# Reading a nanobody interface on a DUF2147 protein

The target, a DUF2147 domain-containing protein from Alphaproteobacteria: MGRVSKGIAFAVLAIGVATPAVAGDPTGNYQRKNGDKVHVWVAEDKLYCRITEGKKKDFEMCHGMSPQGEAWFGKKMKHPGMPGFMTFNGTVTHDAKSIKIKGCAMGKSMCDSEVWTKLD

The starting nanobody: QVQLVETGGGLVQPGGSLRLSCTASGFTFSPHVMTWYRQAPGKQRELVAVISSRSGNTNYTDSVRGRFTISRDNTKNMVYLQMNSLKPEDTAVYYCNVFFSESWGQGTQVTVSS

Computed backbone of the complex, before any changes:
Amino acid sequence: MGRVSKGIAFAVLAIGVATPAVAGDPTGNYQRKNGDKVHVWVAEDKLYCRITEGKKKDFEMCHGMSPQGEAWFGKKMKHPGMPGFMTFNGTVTHDAKSIKIKGCAMGKSMCDSEVWTKLD
Amino acid sequence: QVQLVETGGGLVQPGGSLRLSCTASGFTFSPHVMTWYRQAPGKQRELVAVISSRSGNTNYTDSVRGRFTISRDNTKNMVYLQMNSLKPEDTAVYYCNVFFSESWGQGTQVTVSS
């Protein structure tokens, strides 16, 4: 319960005879390229993520991201590599083996991303 | 590992110009948004300029718009900051980085003083 209206529908992959493709729940443990470990979970239809091992242990990047179709969206997000006062609007997408965090600076056309590999 | 080396700083009079360079290594440079930051003594580090990887689009904080120009050379893994019409308020250590920064270089000191 708690489905939000806008941005609901994105591309649905058909598998076999016109079946909808459904990506799994992104909940799980992931590893960043720098070796940090991150736990991702969903609570009350919001996505959260926190560094669980690494230099910035307990840093919360995702603090209540909202579903937007097959993706998750959050405003004023923080990243452990950015100066503490800086925020970004972020999008989380995922597949069976990875999560991609996308963020855009100044004017939304300056976008970058980082990919976390699922550990399980 | 990510390494960033900033050069080109120095002492310059108000109204003068400097060109900063940043050499990046230890990661795939071309797909990333690159940034310049600066930090004046006793102040928080602030974003100065940003350049996209693909479109070459740029943006600037208001205090430098029209005076500073960020550019990049993906074949050399380099980012530049051309600084014109320098003012004493531009005095700071300047740093380049990837937008999702994981490491910092030593920076390069720019001092604008008469």

The site combines strand residues, including target Arg32 and Cys111 to Glu114, with methionine-rich loops spanning His79 to Phe88 and Ala105 to Met110. Initially, the binder's CDR1 meets target Met110 to Asp112, CDR2 meets Met106 and Met110, CDR3 reaches both strands and loops, and the framework touches Pro83, Phe85, Met86 and Met106.

Numbering is sequential along each chain, not an antibody scheme, and substitutions are always in the binder. Every structure and binding verdict here is computed, with no experiment behind it.

## CDR3 and CDR1 around target Asp112

T58N+F100G+S101T+E102V scores far below the starting design, which is the current lead, and yields no reliable pose. Binder Phe100 lies against target His79, Phe88, Gly103, Asp112 and Ser113, while Glu102 forms a salt bridge with target Arg32. Removing both ring and charge is plausibly costly, though the substitutions cannot be judged separately.

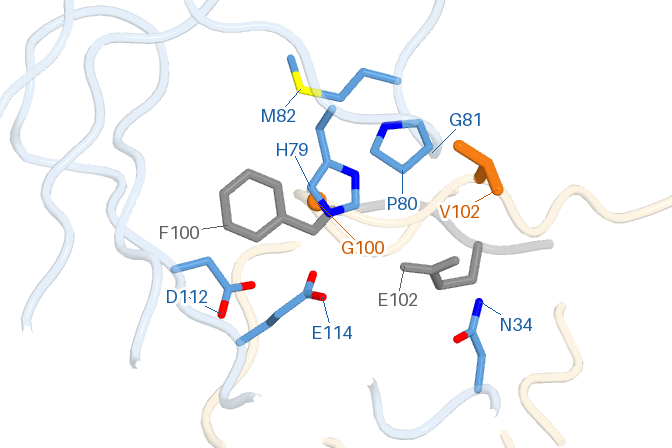
F100G and E102V overlaid on the earlier pose near target Asn34, His79 and Asp112, with old side chains gray, new ones orange and target residues blue. Only one of the repeated predictions is pictured each time, with dashes for its possible hydrogen bonds; the text counts only contacts that most of the models share.

With S52L+F99H+F100Y+E102D, computed binding goes down sharply and the placement is uncertain. Binder Phe99 had covered target Met82, Gly103 to Ala105, and Asp112. Histidine may be too polar for that patch, and the shorter Asp102 may struggle to reach target Arg32.

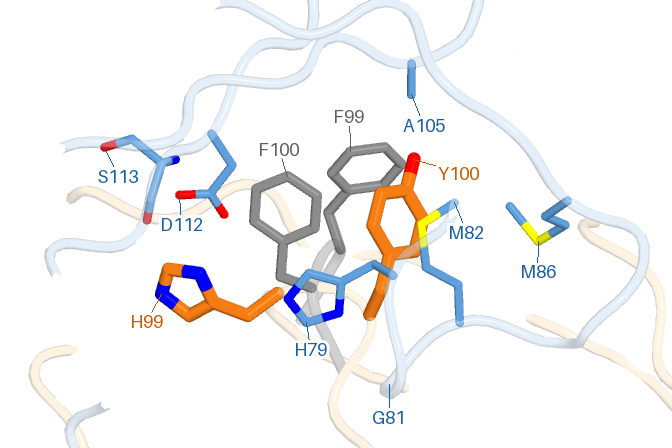
F100Y and F99H overlaid on the earlier pose, beside target His79, Met82 and Asp112.

V33A+F100Y is strongly disfavored by the calculation, with no dependable binding mode. Alanine offers less surface than binder Val33 did to target Met110, Cys111 and Asp112, and tyrosine adds a hydroxyl that may lack room or a partner. Either could be responsible.

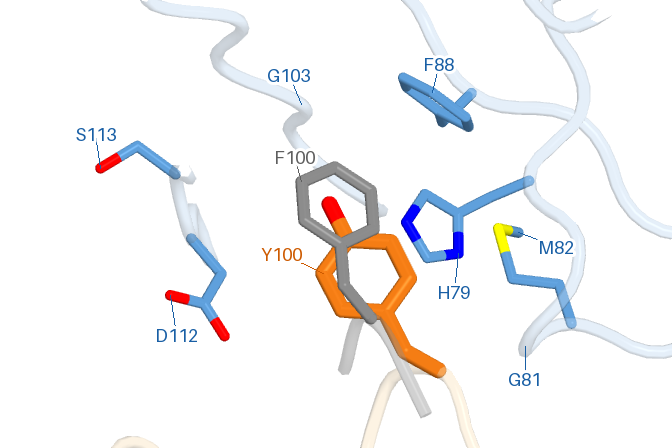
F100Y among target His79, Phe88 and Asp112.

H32Y+V33N also scores far below the current lead and cannot be placed with confidence. In CDR1, His32 hydrogen-bonds to target Asp112. A longer ring could spoil that geometry, while Asn33 puts a polar amide where valine met target Met110 and Cys111.

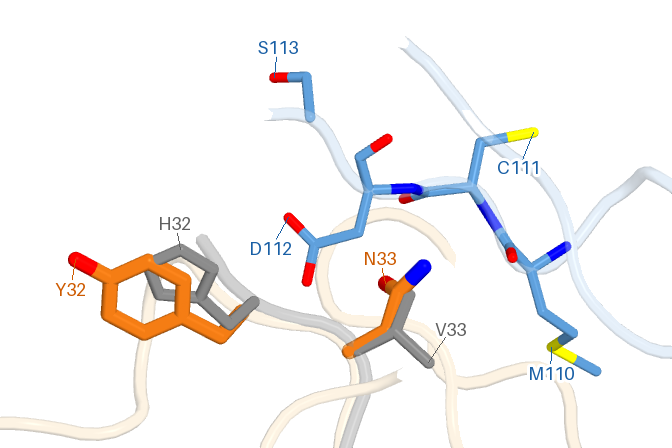
V33N and H32Y overlaid on the earlier pose, along target Met110 to Ser113.

For F99V+S101H, computed binding drops steeply, leaving no trustworthy pose. Valine may be too short to cover the target's Met82 and Ala105 as Phe99 does. Histidine also adds bulk where binder Ser101 only grazed target His79, Gly81 and Met82.

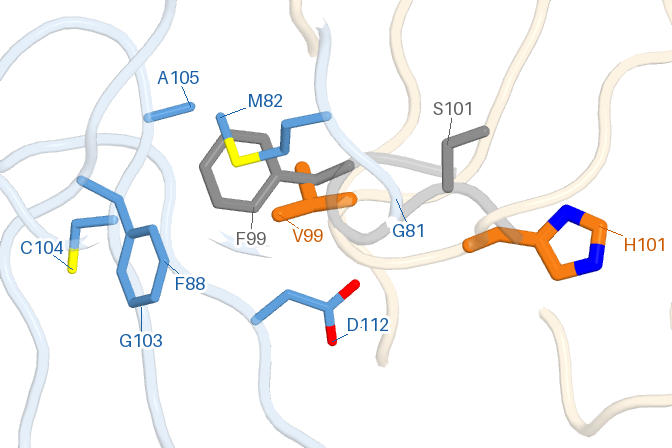
F99V and S101H near target Gly81, Met82 and Ala105.

V33P+N57A+T58W+V98Y scores above the current lead and replaces it, so all four substitutions carry forward. Pro33 keeps valine's contacts with target Met110, Cys111 and Asp112 but loses the backbone hydrogen bond to Asp112. Ala57 touches target Met110 more lightly than asparagine did, Trp58 and Tyr98 remain marginal, and binder Phe100 loses target Gly103. These contacts do not explain the gain. Proline might stiffen CDR1 usefully, but nothing isolates that effect.

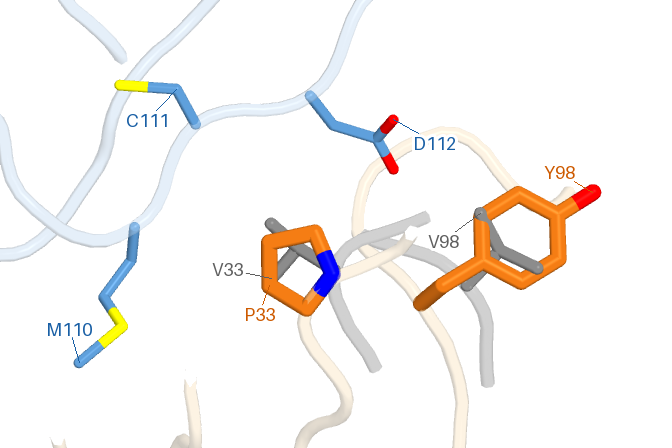
V33P and V98Y beside target Met110, Cys111 and Asp112.

## The nonpolar contacts of CDR2 and CDR3

V50I+F99Y sends computed binding far down, with no settled pose. In the current lead, CDR2's Val50 sits against target Met106 and Met110, and Phe99 against Ala105, Met110 and Asp112. Both substitutions enlarge a side chain beside target Met110, so crowding is a possible cause.

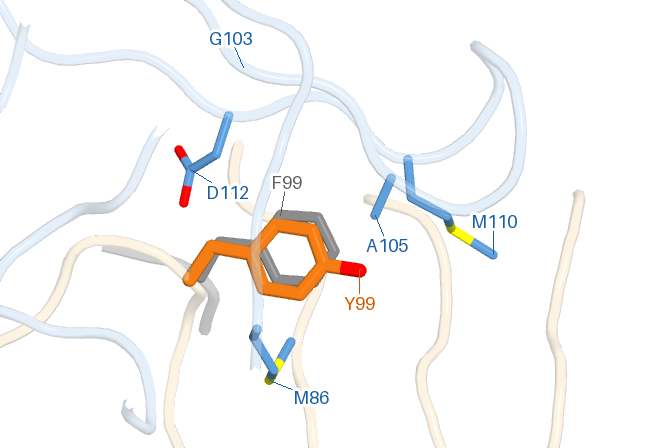
F99Y near target Ala105, Met110 and Asp112.

The calculation heavily disfavors V50T+A57T+F99Y+F100I and finds no convincing arrangement. Thr50 and Tyr99 bring hydroxyls to largely nonpolar contacts. Isoleucine lacks the flat face that binder Phe100 presents to target His79, Met82 and Phe88, which may add to the loss.

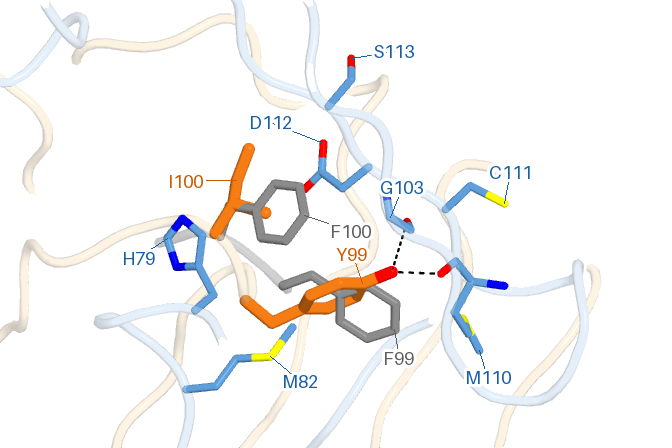
F99Y and F100I near target His79, Met82 and Asp112.

F100M scores below the current lead. Binder Met100 still reaches target His79, Phe88, Asp112 and Ser113, and exchanges Met82 for Lys102, while framework Arg45 picks up target Pro83. Since this substitution stands alone, it suggests that a rigid aromatic ring suits this spot better than a flexible nonpolar chain.

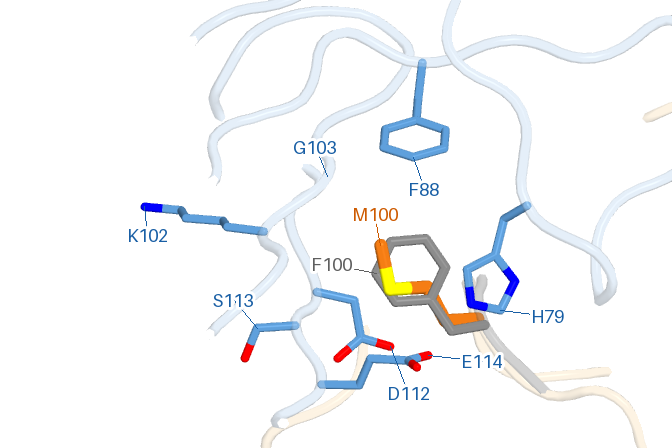
F100M among target His79, Phe88, Lys102 and Asp112.

With I51V+S52I+N59S+E102Y, computed binding falls a long way and the pose is unresolved. Binder Glu102 sits near the like charge of target Asp36, but tyrosine removes that repulsion only by giving up the Arg32 salt bridge. The CDR2 substitutions could also disturb Ser52's contact with target Met110 and Asn59's with Met106.

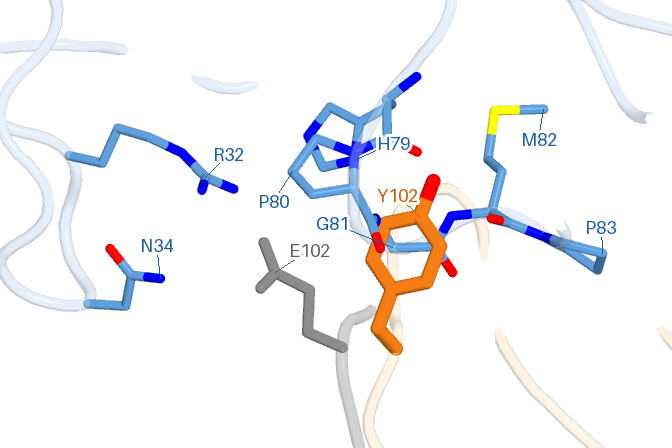
E102Y overlaid on the earlier pose, near target Arg32, Pro80 and Gly81.

H32F+I51L+Y98L+S101L scores far lower than the current lead, without a credible complex. Phenylalanine cannot make binder His32's side-chain hydrogen bond to target Asp112. The other positions had only faint target contacts, although leucines there could alter loop shape.

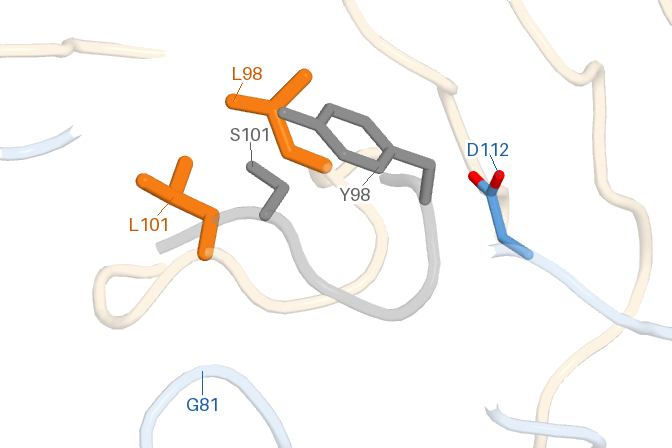
S101L and Y98L with target Gly81 and Asp112.

## Side chains facing target Met110 to Asp112

P33K is strongly disfavored by the calculation, and no reliable pose emerges. Lysine might seem a natural partner for target Asp112, but binder Pro33 also nestles against Met110 and Cys111. A long, charged chain probably fits that surface poorly, and it gives up proline's rigidity.

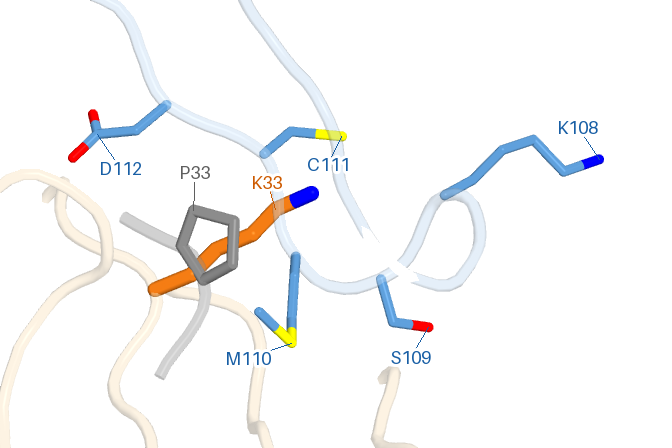
P33K beside target Lys108 to Asp112.

F99P brings computed binding down sharply, again with an uncertain placement. Proline is unlikely to span target Ala105, Met110 and Asp112 as phenylalanine does. It also restricts the backbone immediately before binder Phe100 and could misdirect that ring.

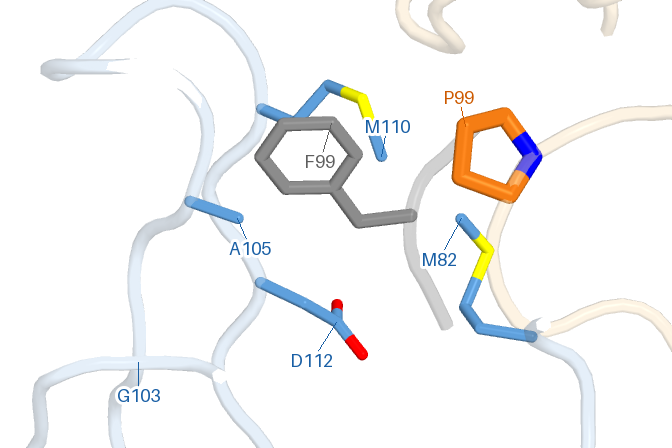
F99P near target Ala105, Met110 and Asp112.

H32S+Y98W+F99Y+F100Y scores far below the current lead and has no well-defined pose. Serine may be too short for binder His32's hydrogen bond to target Asp112, and three consecutive CDR3 rings grow at once. Every candidate with tyrosine at 99 or 100 has fared badly in the calculation, though always with other substitutions present.

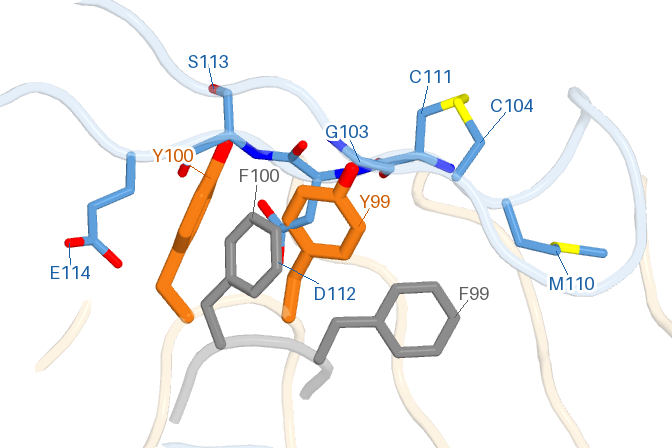
F100Y and F99Y overlaid on the earlier pose, near target Gly103 and Met110 to Glu114.

F99M is favored by the calculation and becomes the current lead. Binder Met99 keeps target Met110 and Asp112, leaves Ala105, and adds Met82, Phe88, Cys104 and Cys111. Binder Phe100 gains a backbone hydrogen bond to target Asp112, and Val50 reaches target Ser109. In exchange, binder His32 loses Asp112 and Pro33 loses Cys111. A flexible nonpolar chain seems to follow this surface better than the ring, enough to offset the CDR1 losses.

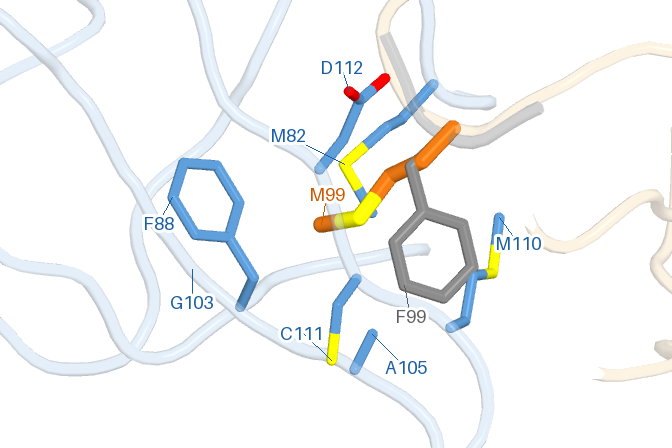
F99M among target Met82, Phe88, Met110 and Asp112.

For P33L+N59L, computed binding goes down by a wide margin. Leu33 contacts target Cys111 instead of Met110, and Leu59 leaves target Met106 and merely brushes Ser109. Binder Leu47 also loses Met106, and Val50 loses Ser109. The added leucines appear to loosen the binder's hold on this methionine-bearing loop.

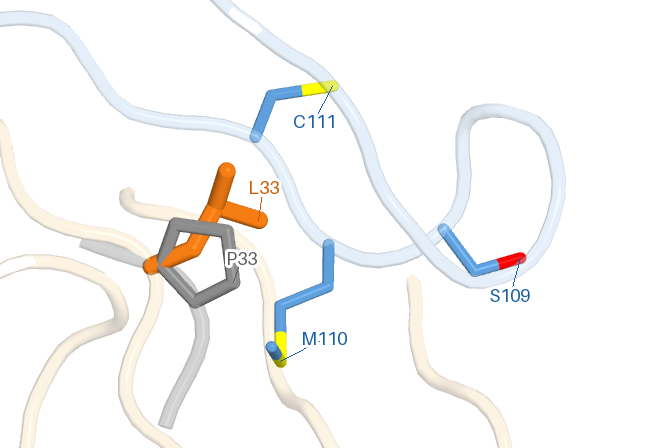
P33L beside target Ser109, Met110 and Cys111.

M99L+S101G scores above the current lead, and both substitutions carry forward. Leu99 makes a more compact contact, with target Met82, Ala105 and Asp112, while Gly101 only skims target Gly81, as serine did. Binder His32 regains its hydrogen bond to Asp112 and Pro33 regains Cys111, though Val50 loses Ser109. Leucine may leave CDR1 room to settle, or glycine may relax CDR3; the pair does not distinguish these explanations.

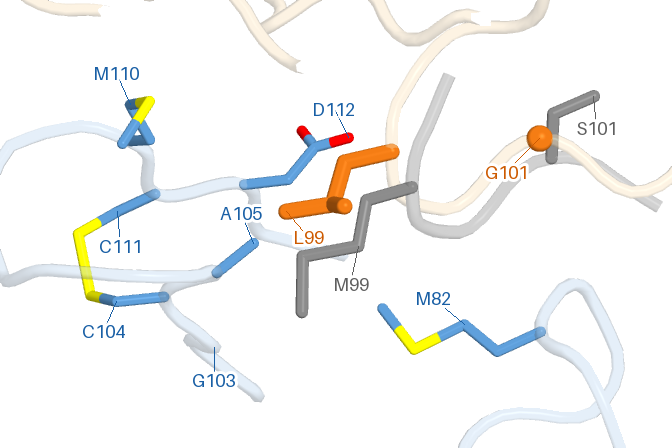
M99L and S101G near target Met82, Ala105 and Asp112.

## CDR2 along the target's Met106 loop

S52V+A57L+Y98F+L99F is heavily disfavored by the calculation, with no dependable pose. Val52 and Leu57 add bulk beside target Met110, and phenylalanine replaces leucine's contact with Met82, Ala105 and Asp112. Earlier leads accommodated Phe99, so its return is unlikely to be the whole explanation.

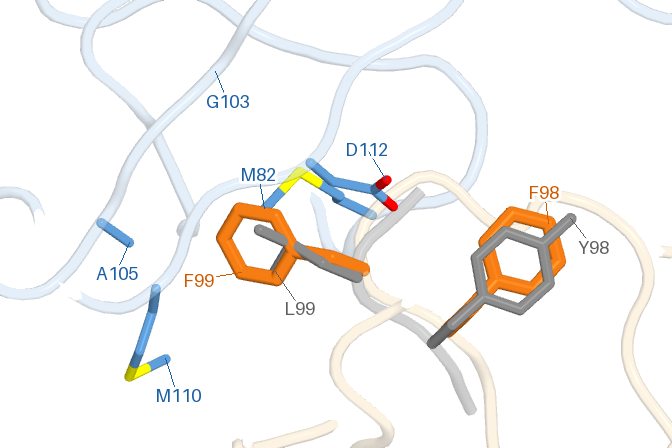
L99F and Y98F near target Met82, Met110 and Asp112.

With N59L, computed binding goes down. In the current lead, binder Asn59 both touches target Met106 and hydrogen-bonds to its backbone. Leucine keeps the touch but cannot make the bond. Binder Leu47 and Val50 also lose Met106, and Gln44 loses target Phe85, suggesting that the amide helps position the neighboring surface.

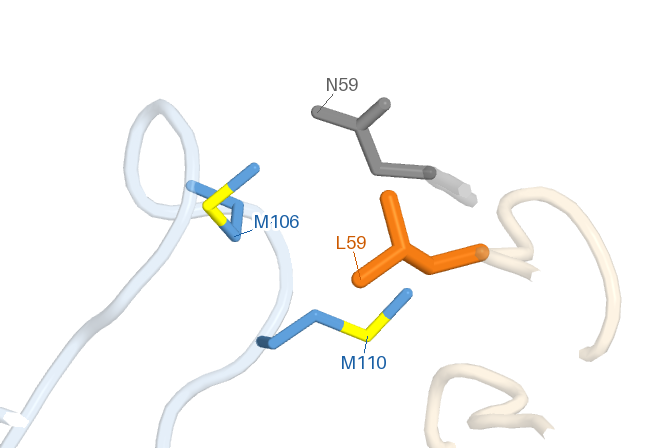
N59L with target Met106 and Met110.

## The whole interface

The best design carries V33P+N57A+T58W+V98Y+F99L+S101G: QVQLVETGGGLVQPGGSLRLSCTASGFTFSPHPMTWYRQAPGKQRELVAVISSRSGAWNYTDSVRGRFTISRDNTKNMVYLQMNSLKPEDTAVYYCNYLFGESWGQGTQVTVSS

It scores far above the starting nanobody, and its predicted interface is moderately confident.

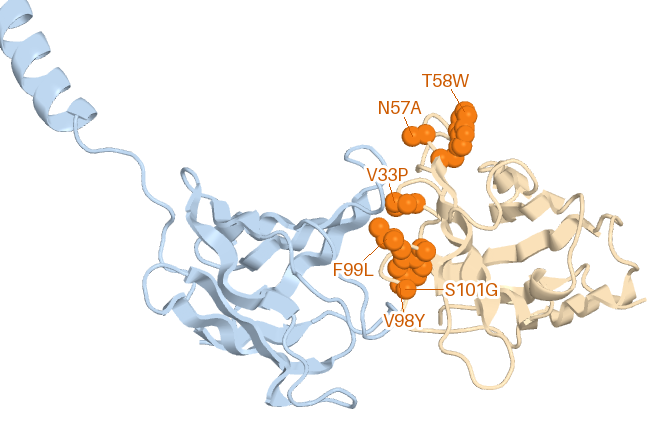
The final complex, with the target pale blue, the binder pale orange and side chains that differ from the start as orange spheres.

The predictions favor a binder that surrounds target Asp112, with a side-chain hydrogen bond from His32 and a backbone one from Phe100. Position 100 is best served by phenylalanine against target His79, Met82 and Phe88. Position 99 favors an aliphatic chain with some reach: methionine, or leucine alongside Gly101. Compact Pro33 suits target Met110 and Cys111, and Asn59 supplies an amide for the Met106 backbone.

Binder Leu47, Val50 and Ser52 cover target Met106 and Met110, Tyr37 and Gln44 meet Pro83 and Phe85, and Glu102 pairs with Arg32 despite the nearby target acids Asp36 and Glu114. Keeping these is sensible, though none is tested alone.

The clearest things to avoid, by prediction, are lysine at 33, proline at 99, methionine at 100 and leucine at 59. Tyrosine at 99 or 100 and extra bulk beside target Met110 also look unfavorable, on the weaker evidence of combined substitutions.